Researcher: The target is a bacterial PadR family transcriptional regulator: MNFKGTLPTLILEALQQEPSHGYRIAQQIKERSQGVLDFKEGTLYPALHKLENEGQVESYDAVESGRQRRYYRITKTGRKTLAKDRAEWHELSRAVTAILGEA

The starting design is a 79-residue minibinder: EPVNEDEALEAVDLYYEIWYGLKSGKDTPENLAAKERNIAELYPSPLSRRWALDRIKAQGNRDLADAFEAFIVNYAEAQ

Co-folded model of the target and the binder:
């Protein structure tokens, strides 16, 4: 699993904190990762679209500062997936660390 | 007027938001046209909108950039 393969999980995590639009999601990921994970729109939006098609997020329109924006929020299905993904990442991270630390 | 980077990046996000709204099937053509007009009226200067479209092209999504370039130009002329 690479970092691009984890982008859906990071989107779900960001949306578990609060519903938001795509720009805010990308900024939250960048800020929380200390700039390491800087996903551009062309990578972010296909992942959002896939999550929406799978029922893990849903979108709605809301007004922000006088502008209509498409917001995304995590669904119950998305929260279940996020929990599973966290556990899998934890196990993968331990496994990789055991190997790299032993070499 | 100089490019406002924050406006331009916000415009990029709004262009993607509209584009993926079409792909998701959640918007009608009329709703999407209204959102496009709102972008042209509320967001960024013509230079910032051009910058945003160039950023989209640079990421390889020329079809998205071409579609919205045509809409933005036609809307501005109709005003």
């Amino acid at each position: 699993m690479n970092f691009k393969g984890t982008l859906p999980t990071l989107i779900l995590e960001a949306l578990q904190q609060e519903p938001s639009h795509g720009y805010r999601i990308a900024q939250q990921i960048k800020e929380r990762s200390q700039g390491v994970l800087d996903f551009k729109e062309g990578t972010l939006y296909p992942a959002l679209h896939k999550l929406e098609n799978e029922g893990q997020v849903e979108s709605y329109d809301a007004v922000e500062s006088g502008r209509q924006r498409r917001y995304y929020r995590i669904t119950k299905t998305g929260r279940k997936t996020l929990a599973k993904d966290r556990a899998e990442w934890h196990e993968l991270s331990r496994a990789v660390t055991a190997i790299l630390g032993e070499a | 007027e100089p490019v406002n980077e924050d406006e331009a990046l916000e415009a990029v996000d709004l262009y993607y938001e509209i584009w993926y709204g079409l792909k998701s099937g959640k918007d009608t053509p009329e709703n999407l046209a209204a959102k496009e007009r709102n972008i042209a009226e509320l967001y960024p200067s013509p230079l910032s909108r051009r910058w945003a479209l160039d950023r989209i092209k640079a990421q390889g999504n020329r079809d998205l950039a071409d579609a919205f370039e045509a809409f933005i130009v036609n809307y501005a002329e109709a005003q």

Where do they meet?

Modeller: Binder helix 1 lies across target Y23 and Y45, with its acidic residues facing target R67 and R69. Helix 2 and the preceding loop approach target D61, R67 and R70, while helix 3 meets target K40, E41 and G42. All structures and binding effects here are computed estimates awaiting experimental confirmation. Each mutant is compared with the parent sequence, meaning the best design so far.

Researcher: Does N to T at binder position 31 improve or worsen binding?

Modeller: It improves predicted binding. N31, in helix 2, has no stable target contact, whereas threonine grazes target D61 and Q68. Such light contact only partly explains the gain. T31 enters the parent sequence.

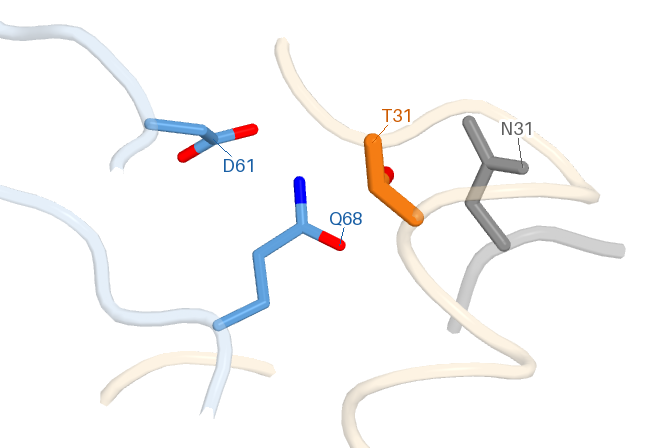
N to T at position 31 near target D61 and Q68 (blue), with the old binder overlaid on the new pose, old side chain gray and new orange. Only one of the repeated predictions is pictured each time, with dashes for its possible hydrogen bonds; only those that persist from model to model count as bonds in the text.

Researcher: What is the expected effect of D to T at position 13 with T to W at position 31?

Modeller: Binding is expected to diminish sharply. Binder D13 hydrogen bonds to target Y45 and the Y23 backbone, and forms a salt bridge with target R69. The mutant cannot be placed reliably on the target. Losing that network or adding a bulky tryptophan could be responsible.

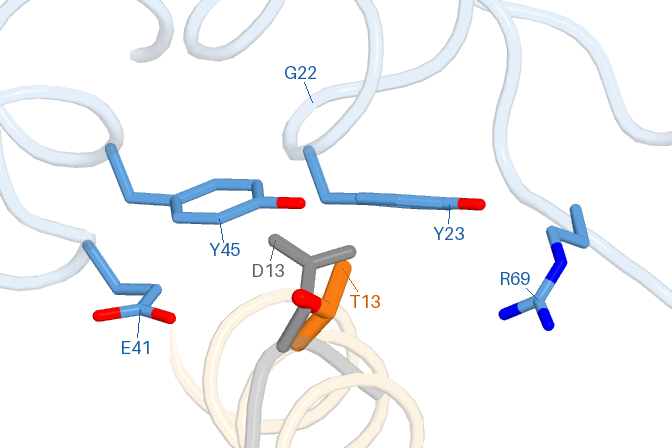
D to T at position 13, with target G22, Y23, E41, Y45 and R69.

Researcher: Would you keep or drop L to I at position 9?

Modeller: Either way; predicted binding hardly shifts. Both hydrophobic side chains rest against target Y23, and binder E10 gains contact with that residue without evident benefit. The parent sequence stays.

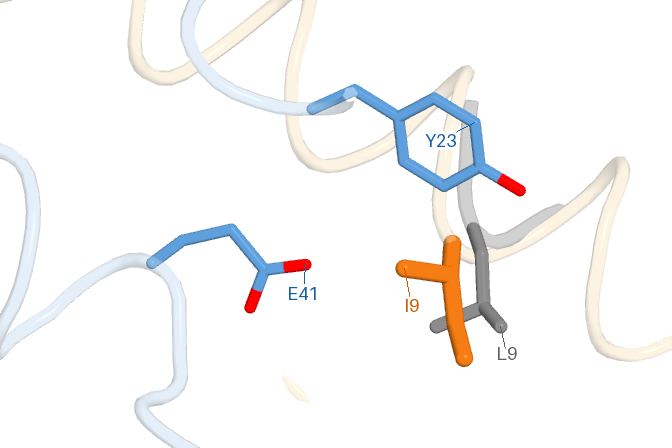
L to I at position 9, with target Y23 and E41.

Researcher: I only have budget for mutants that improve binding. Does D to E at position 27 qualify?

Modeller: It qualifies; computed binding goes up, and E27 is kept. Both acids pair with target R70 from the binder loop, close to the like-charged target D61. Glutamate's extra reach may ease that arrangement, but the contacts show no clear cause, and binder E10 even loses its salt bridge to target R69.

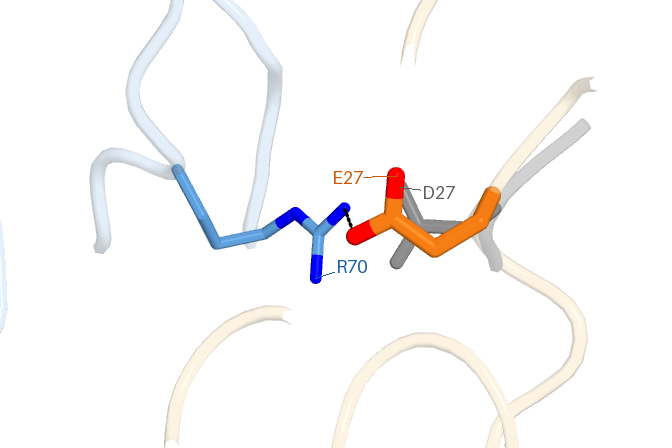
D to E at position 27, with target R70.

Researcher: Does binding survive Q to L at position 59 intact?

Modeller: No, it is predicted to weaken greatly. Q59, in binder helix 3, lies against target K40 and hydrogen bonds to target E41 and the G42 backbone. Leucine's side chain cannot make those bonds and only brushes the three residues. New contacts from binder E10 and N38 apparently fail to compensate.

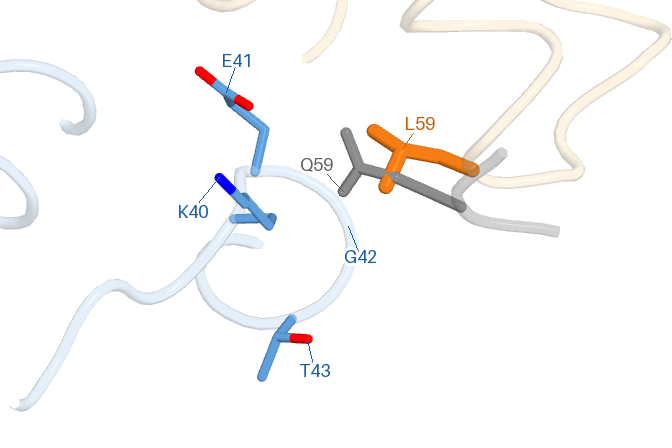
Q to L at position 59, with target K40, E41, G42 and T43.

Researcher: Does L to I at position 9 with A to I at position 76 help or hurt?

Modeller: It helps predicted binding, and both replacements carry forward. In this parent sequence, L9 only skims target Y23 and E41, while I9 settles against Y23. Binder E10 and D13 gain packing with target Y23 and G22, respectively. Position 76, in helix 4, has no lasting target contact before or after. I9 alone looks neutral in the earlier background, so neither replacement can take sole credit.

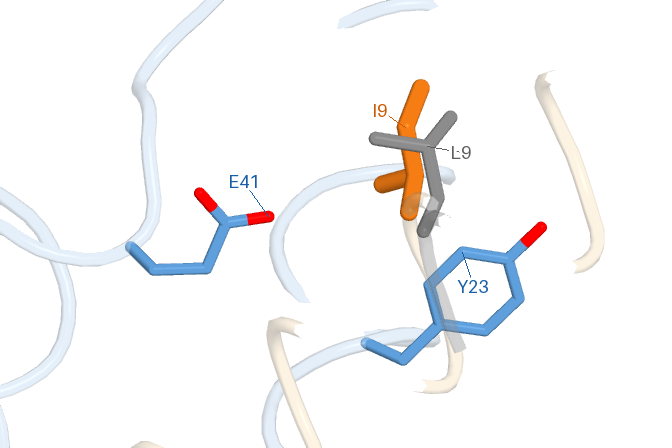
L to I at position 9, with target Y23 and E41.

Researcher: What should I expect from V to H at position 12?

Modeller: Much weaker modelled binding. Binder V12 packs against target E41, which histidine scarcely touches, and packing elsewhere on target G22, K40 and Q68 disappears. The larger, more polar ring probably fits poorly where compact valine sits.

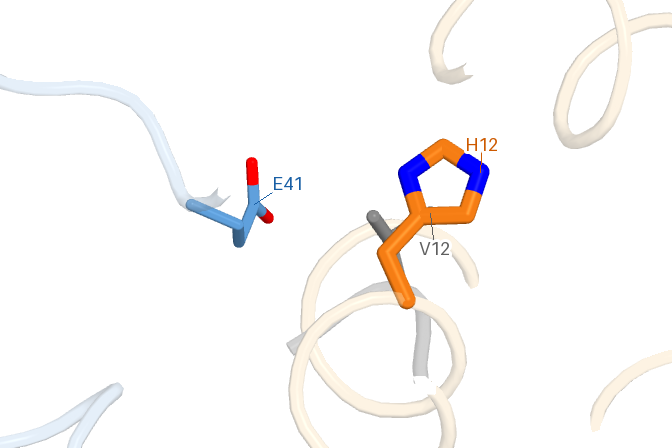
V to H at position 12, with target E41.

Researcher: Is L to A at position 47 one to keep or drop?

Modeller: Either would do; computed binding is about the same. Neither residue at this helix 3 position engages the target, which probably explains the tolerance. L47 remains.

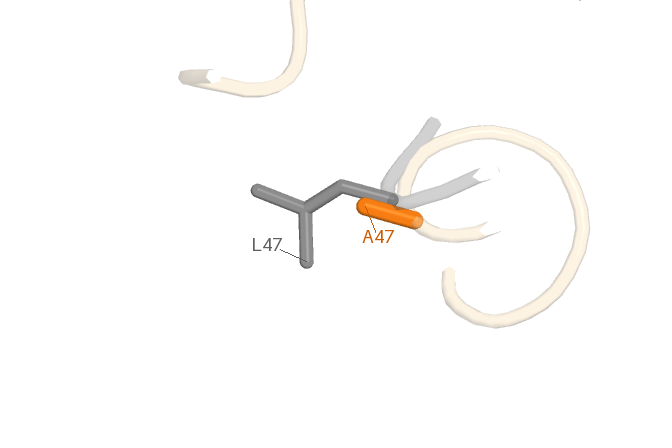
L to A at position 47, with no target residue near enough to draw.

Researcher: Does R to Y at position 55 earn a place in my budget?

Modeller: It doesn't; predicted binding goes down. Binder R55 forms a salt bridge with target E41, despite the nearby positive target K40. Tyrosine contacts both and hydrogen bonds to E41, but lacks the charge, which seems to matter. Binder D13 and E17 also lose contacts.

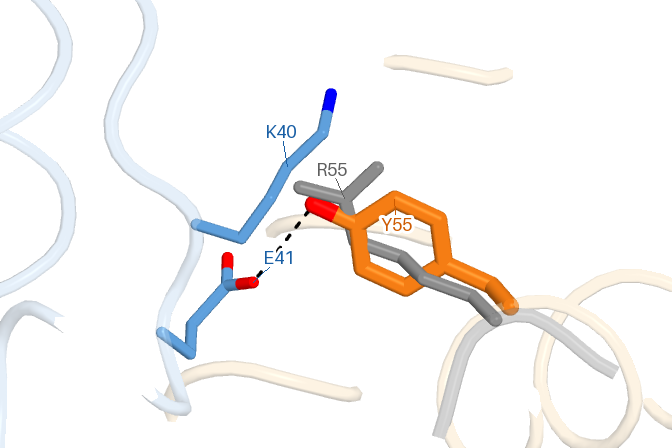
R to Y at position 55, with target K40 and E41.

Researcher: Does binding withstand E to M at position 17 with Y to G at position 20?

Modeller: No, it weakens severely in the prediction, with no dependable bound arrangement. Binder E17 pairs with target R69 and hydrogen bonds to the R70 backbone, while binder Y20 covers target Y45, P46 and H49. Methionine removes the charge; glycine removes the ring and may loosen the helix. Their effects cannot be separated.

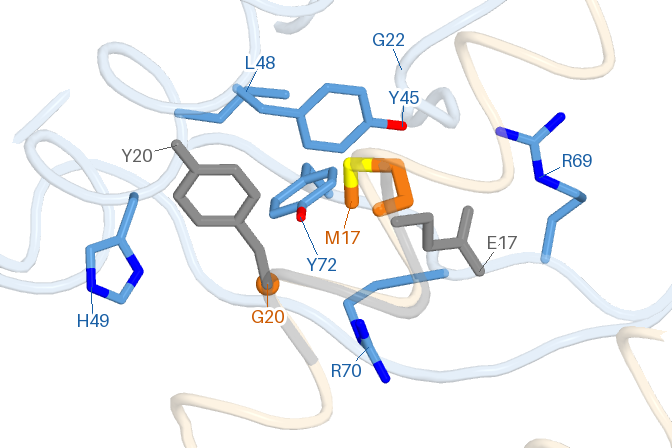
E to M at position 17 and Y to G at position 20, overlaid on the parent pose, with target G22, Y45, L48, H49, R69, R70 and Y72.

Researcher: Is binding better or worse with D to S at position 13 plus R to Y at position 55?

Modeller: Worse, by prediction. Serine still touches target Y23 and Y45, but loses hydrogen bonds to them and trades the salt bridge with target R69 for a hydrogen bond. Binder Y55 again gives up charge pairing with target E41. That replacement is unfavorable alone, so serine's share is unclear.

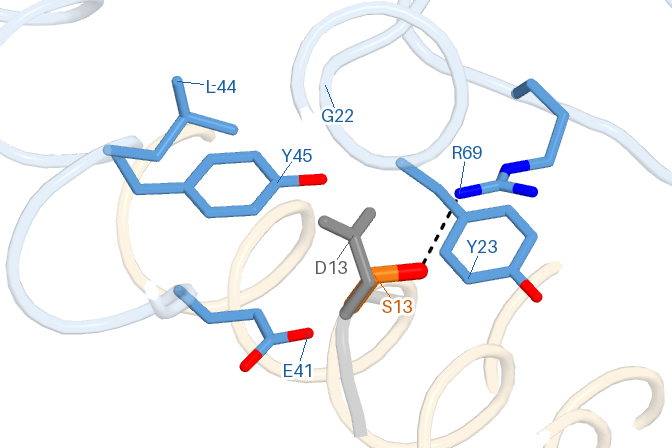
D to S at position 13, with target G22, Y23, E41, L44, Y45 and R69.

Researcher: Briefly, what is the expected effect of K to Q at position 26?

Modeller: Essentially none is expected. This binder loop residue exchanges a salt bridge with target E52 for hydrogen bonds to target E52 and S59, plus packing against target R70. The trade appears even, and K26 stays.

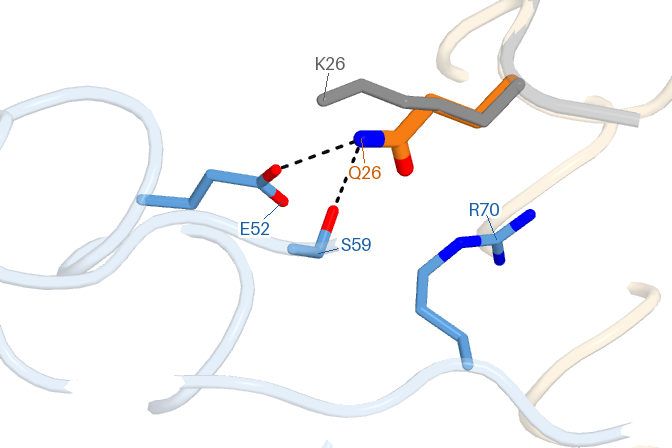
K to Q at position 26, with target E52, S59 and R70.

Researcher: Would you keep D to E at position 6?

Modeller: It makes little difference to predicted binding. Both acids merely graze target Y23, so the added length seems to offer nothing. The parent sequence retains D6.

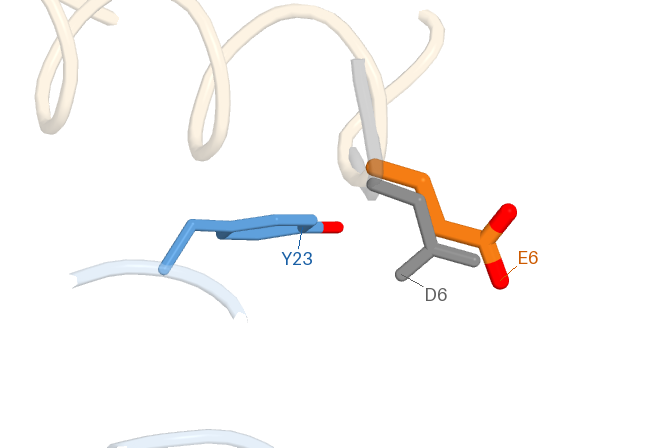
D to E at position 6, with target Y23.

Researcher: Does Q to N at position 59 qualify for the budget?

Modeller: No; modelled binding falls. Asparagine touches target G42 but loses glutamine's hydrogen bonds to target E41 and G42 and its packing on target K40. One carbon shorter, the amide probably cannot reach its partners.

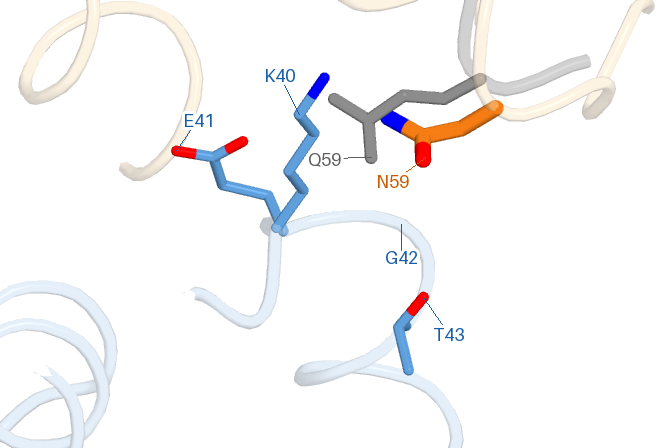
Q to N at position 59, with target K40, E41, G42 and T43.

Researcher: Does binding stay intact after D to S at position 13 with A to G at position 78?

Modeller: No, it is predicted to weaken. Serine again gives up the salt bridge to target R69 and the bond to the target Y23 backbone. Binder position 78 makes no steady target contact with either residue, so losing D13 is the likelier cause, though it is not isolated.

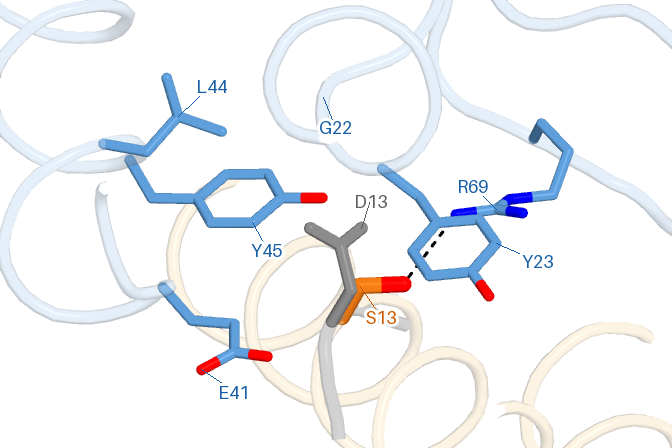
D to S at position 13, with target G22, Y23, E41, L44, Y45 and R69.

Researcher: Does Q to K at position 59 improve or worsen binding?

Modeller: It greatly worsens predicted binding. Lysine could in principle pair with target E41, yet it holds none of glutamine's contacts. Repulsion from target K40 may contribute. Taken with leucine and asparagine, this suggests the site needs both glutamine's length and its neutral amide.

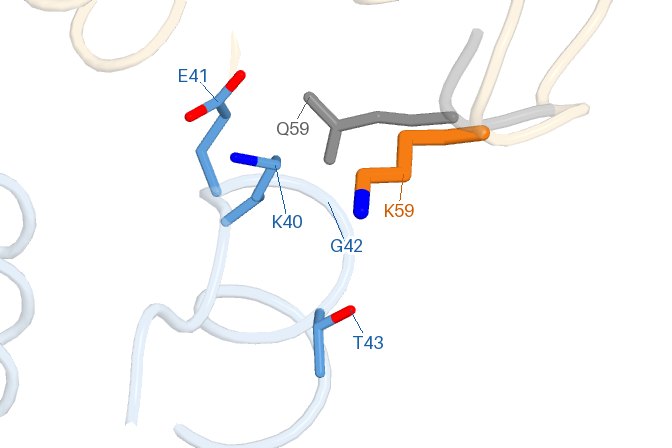
Q to K at position 59, with target K40, E41, G42 and T43.

Researcher: What effect should I report for Y to L at position 43?

Modeller: It is expected to enhance binding, and L43 joins the parent sequence. Neither side chain at this loop position makes steady target contact, although the backbone of binder D6 gains a hydrogen bond to target Y23. The effect may be indirect; the contacts do not establish why.

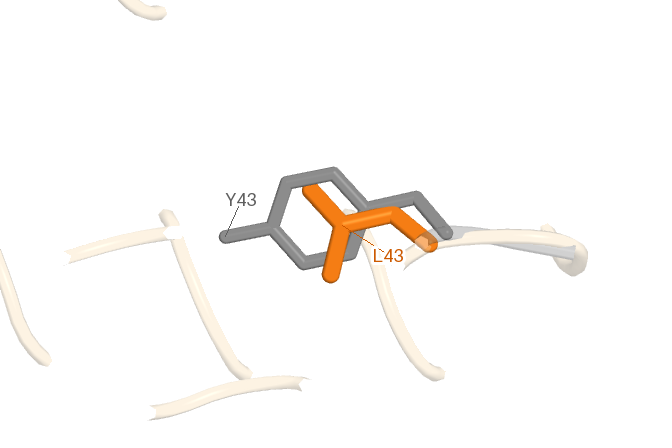
Y to L at position 43, with no target residue near enough to draw.

Researcher: Would you keep or drop N to Q at position 38?

Modeller: Either way; computed binding is level. Both amides lie against target R67. Glutamine adds packing on target Q68 and a hydrogen bond to its backbone, but binder L42 loses contact with target R67, perhaps cancelling the gain. N38 stays.

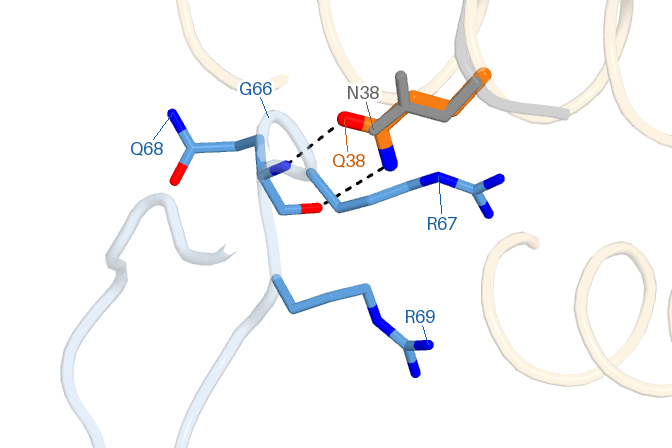
N to Q at position 38, with target G66, R67, Q68 and R69.

Researcher: Which design ranks best overall?

Modeller: The one carrying I9, E27, T31, L43 and I76. It has a confidently modelled interface and is predicted to bind far better than the start: EPVNEDEAIEAVDLYYEIWYGLKSGKETPETLAAKERNIAELLPSPLSRRWALDRIKAQGNRDLADAFEAFIVNYIEAQ

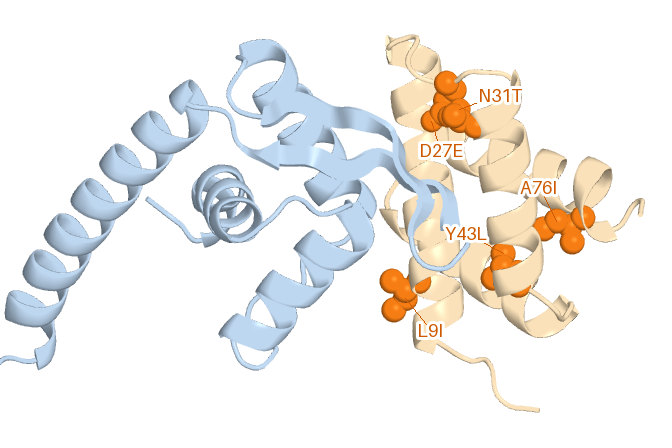
The final complex, with target pale blue, binder pale orange and side chains differing from the start as orange spheres.

Researcher: What does this target want from a binder?

Modeller: The predictions favor acids at binder positions 13 and 17 facing target R69, with aromatic binder Y16 and Y20 around target Y45, though that evidence comes from contacts and paired replacements. At target E41, they favor compact valine at binder position 12, positive arginine at 55 and glutamine's long, neutral amide at 59. Glutamate at 27 suits target R70, and threonine at 31 suits target Q68. Binder L43 and the I9 and I76 pair are favored for less obvious reasons, while positions 6, 26, 38 and 47 tolerate the replacements considered. The predictions argue against stripping helix 1 of its central acids, putting histidine at 12, trading arginine for tyrosine at 55, or making 59 shorter, hydrophobic or positive.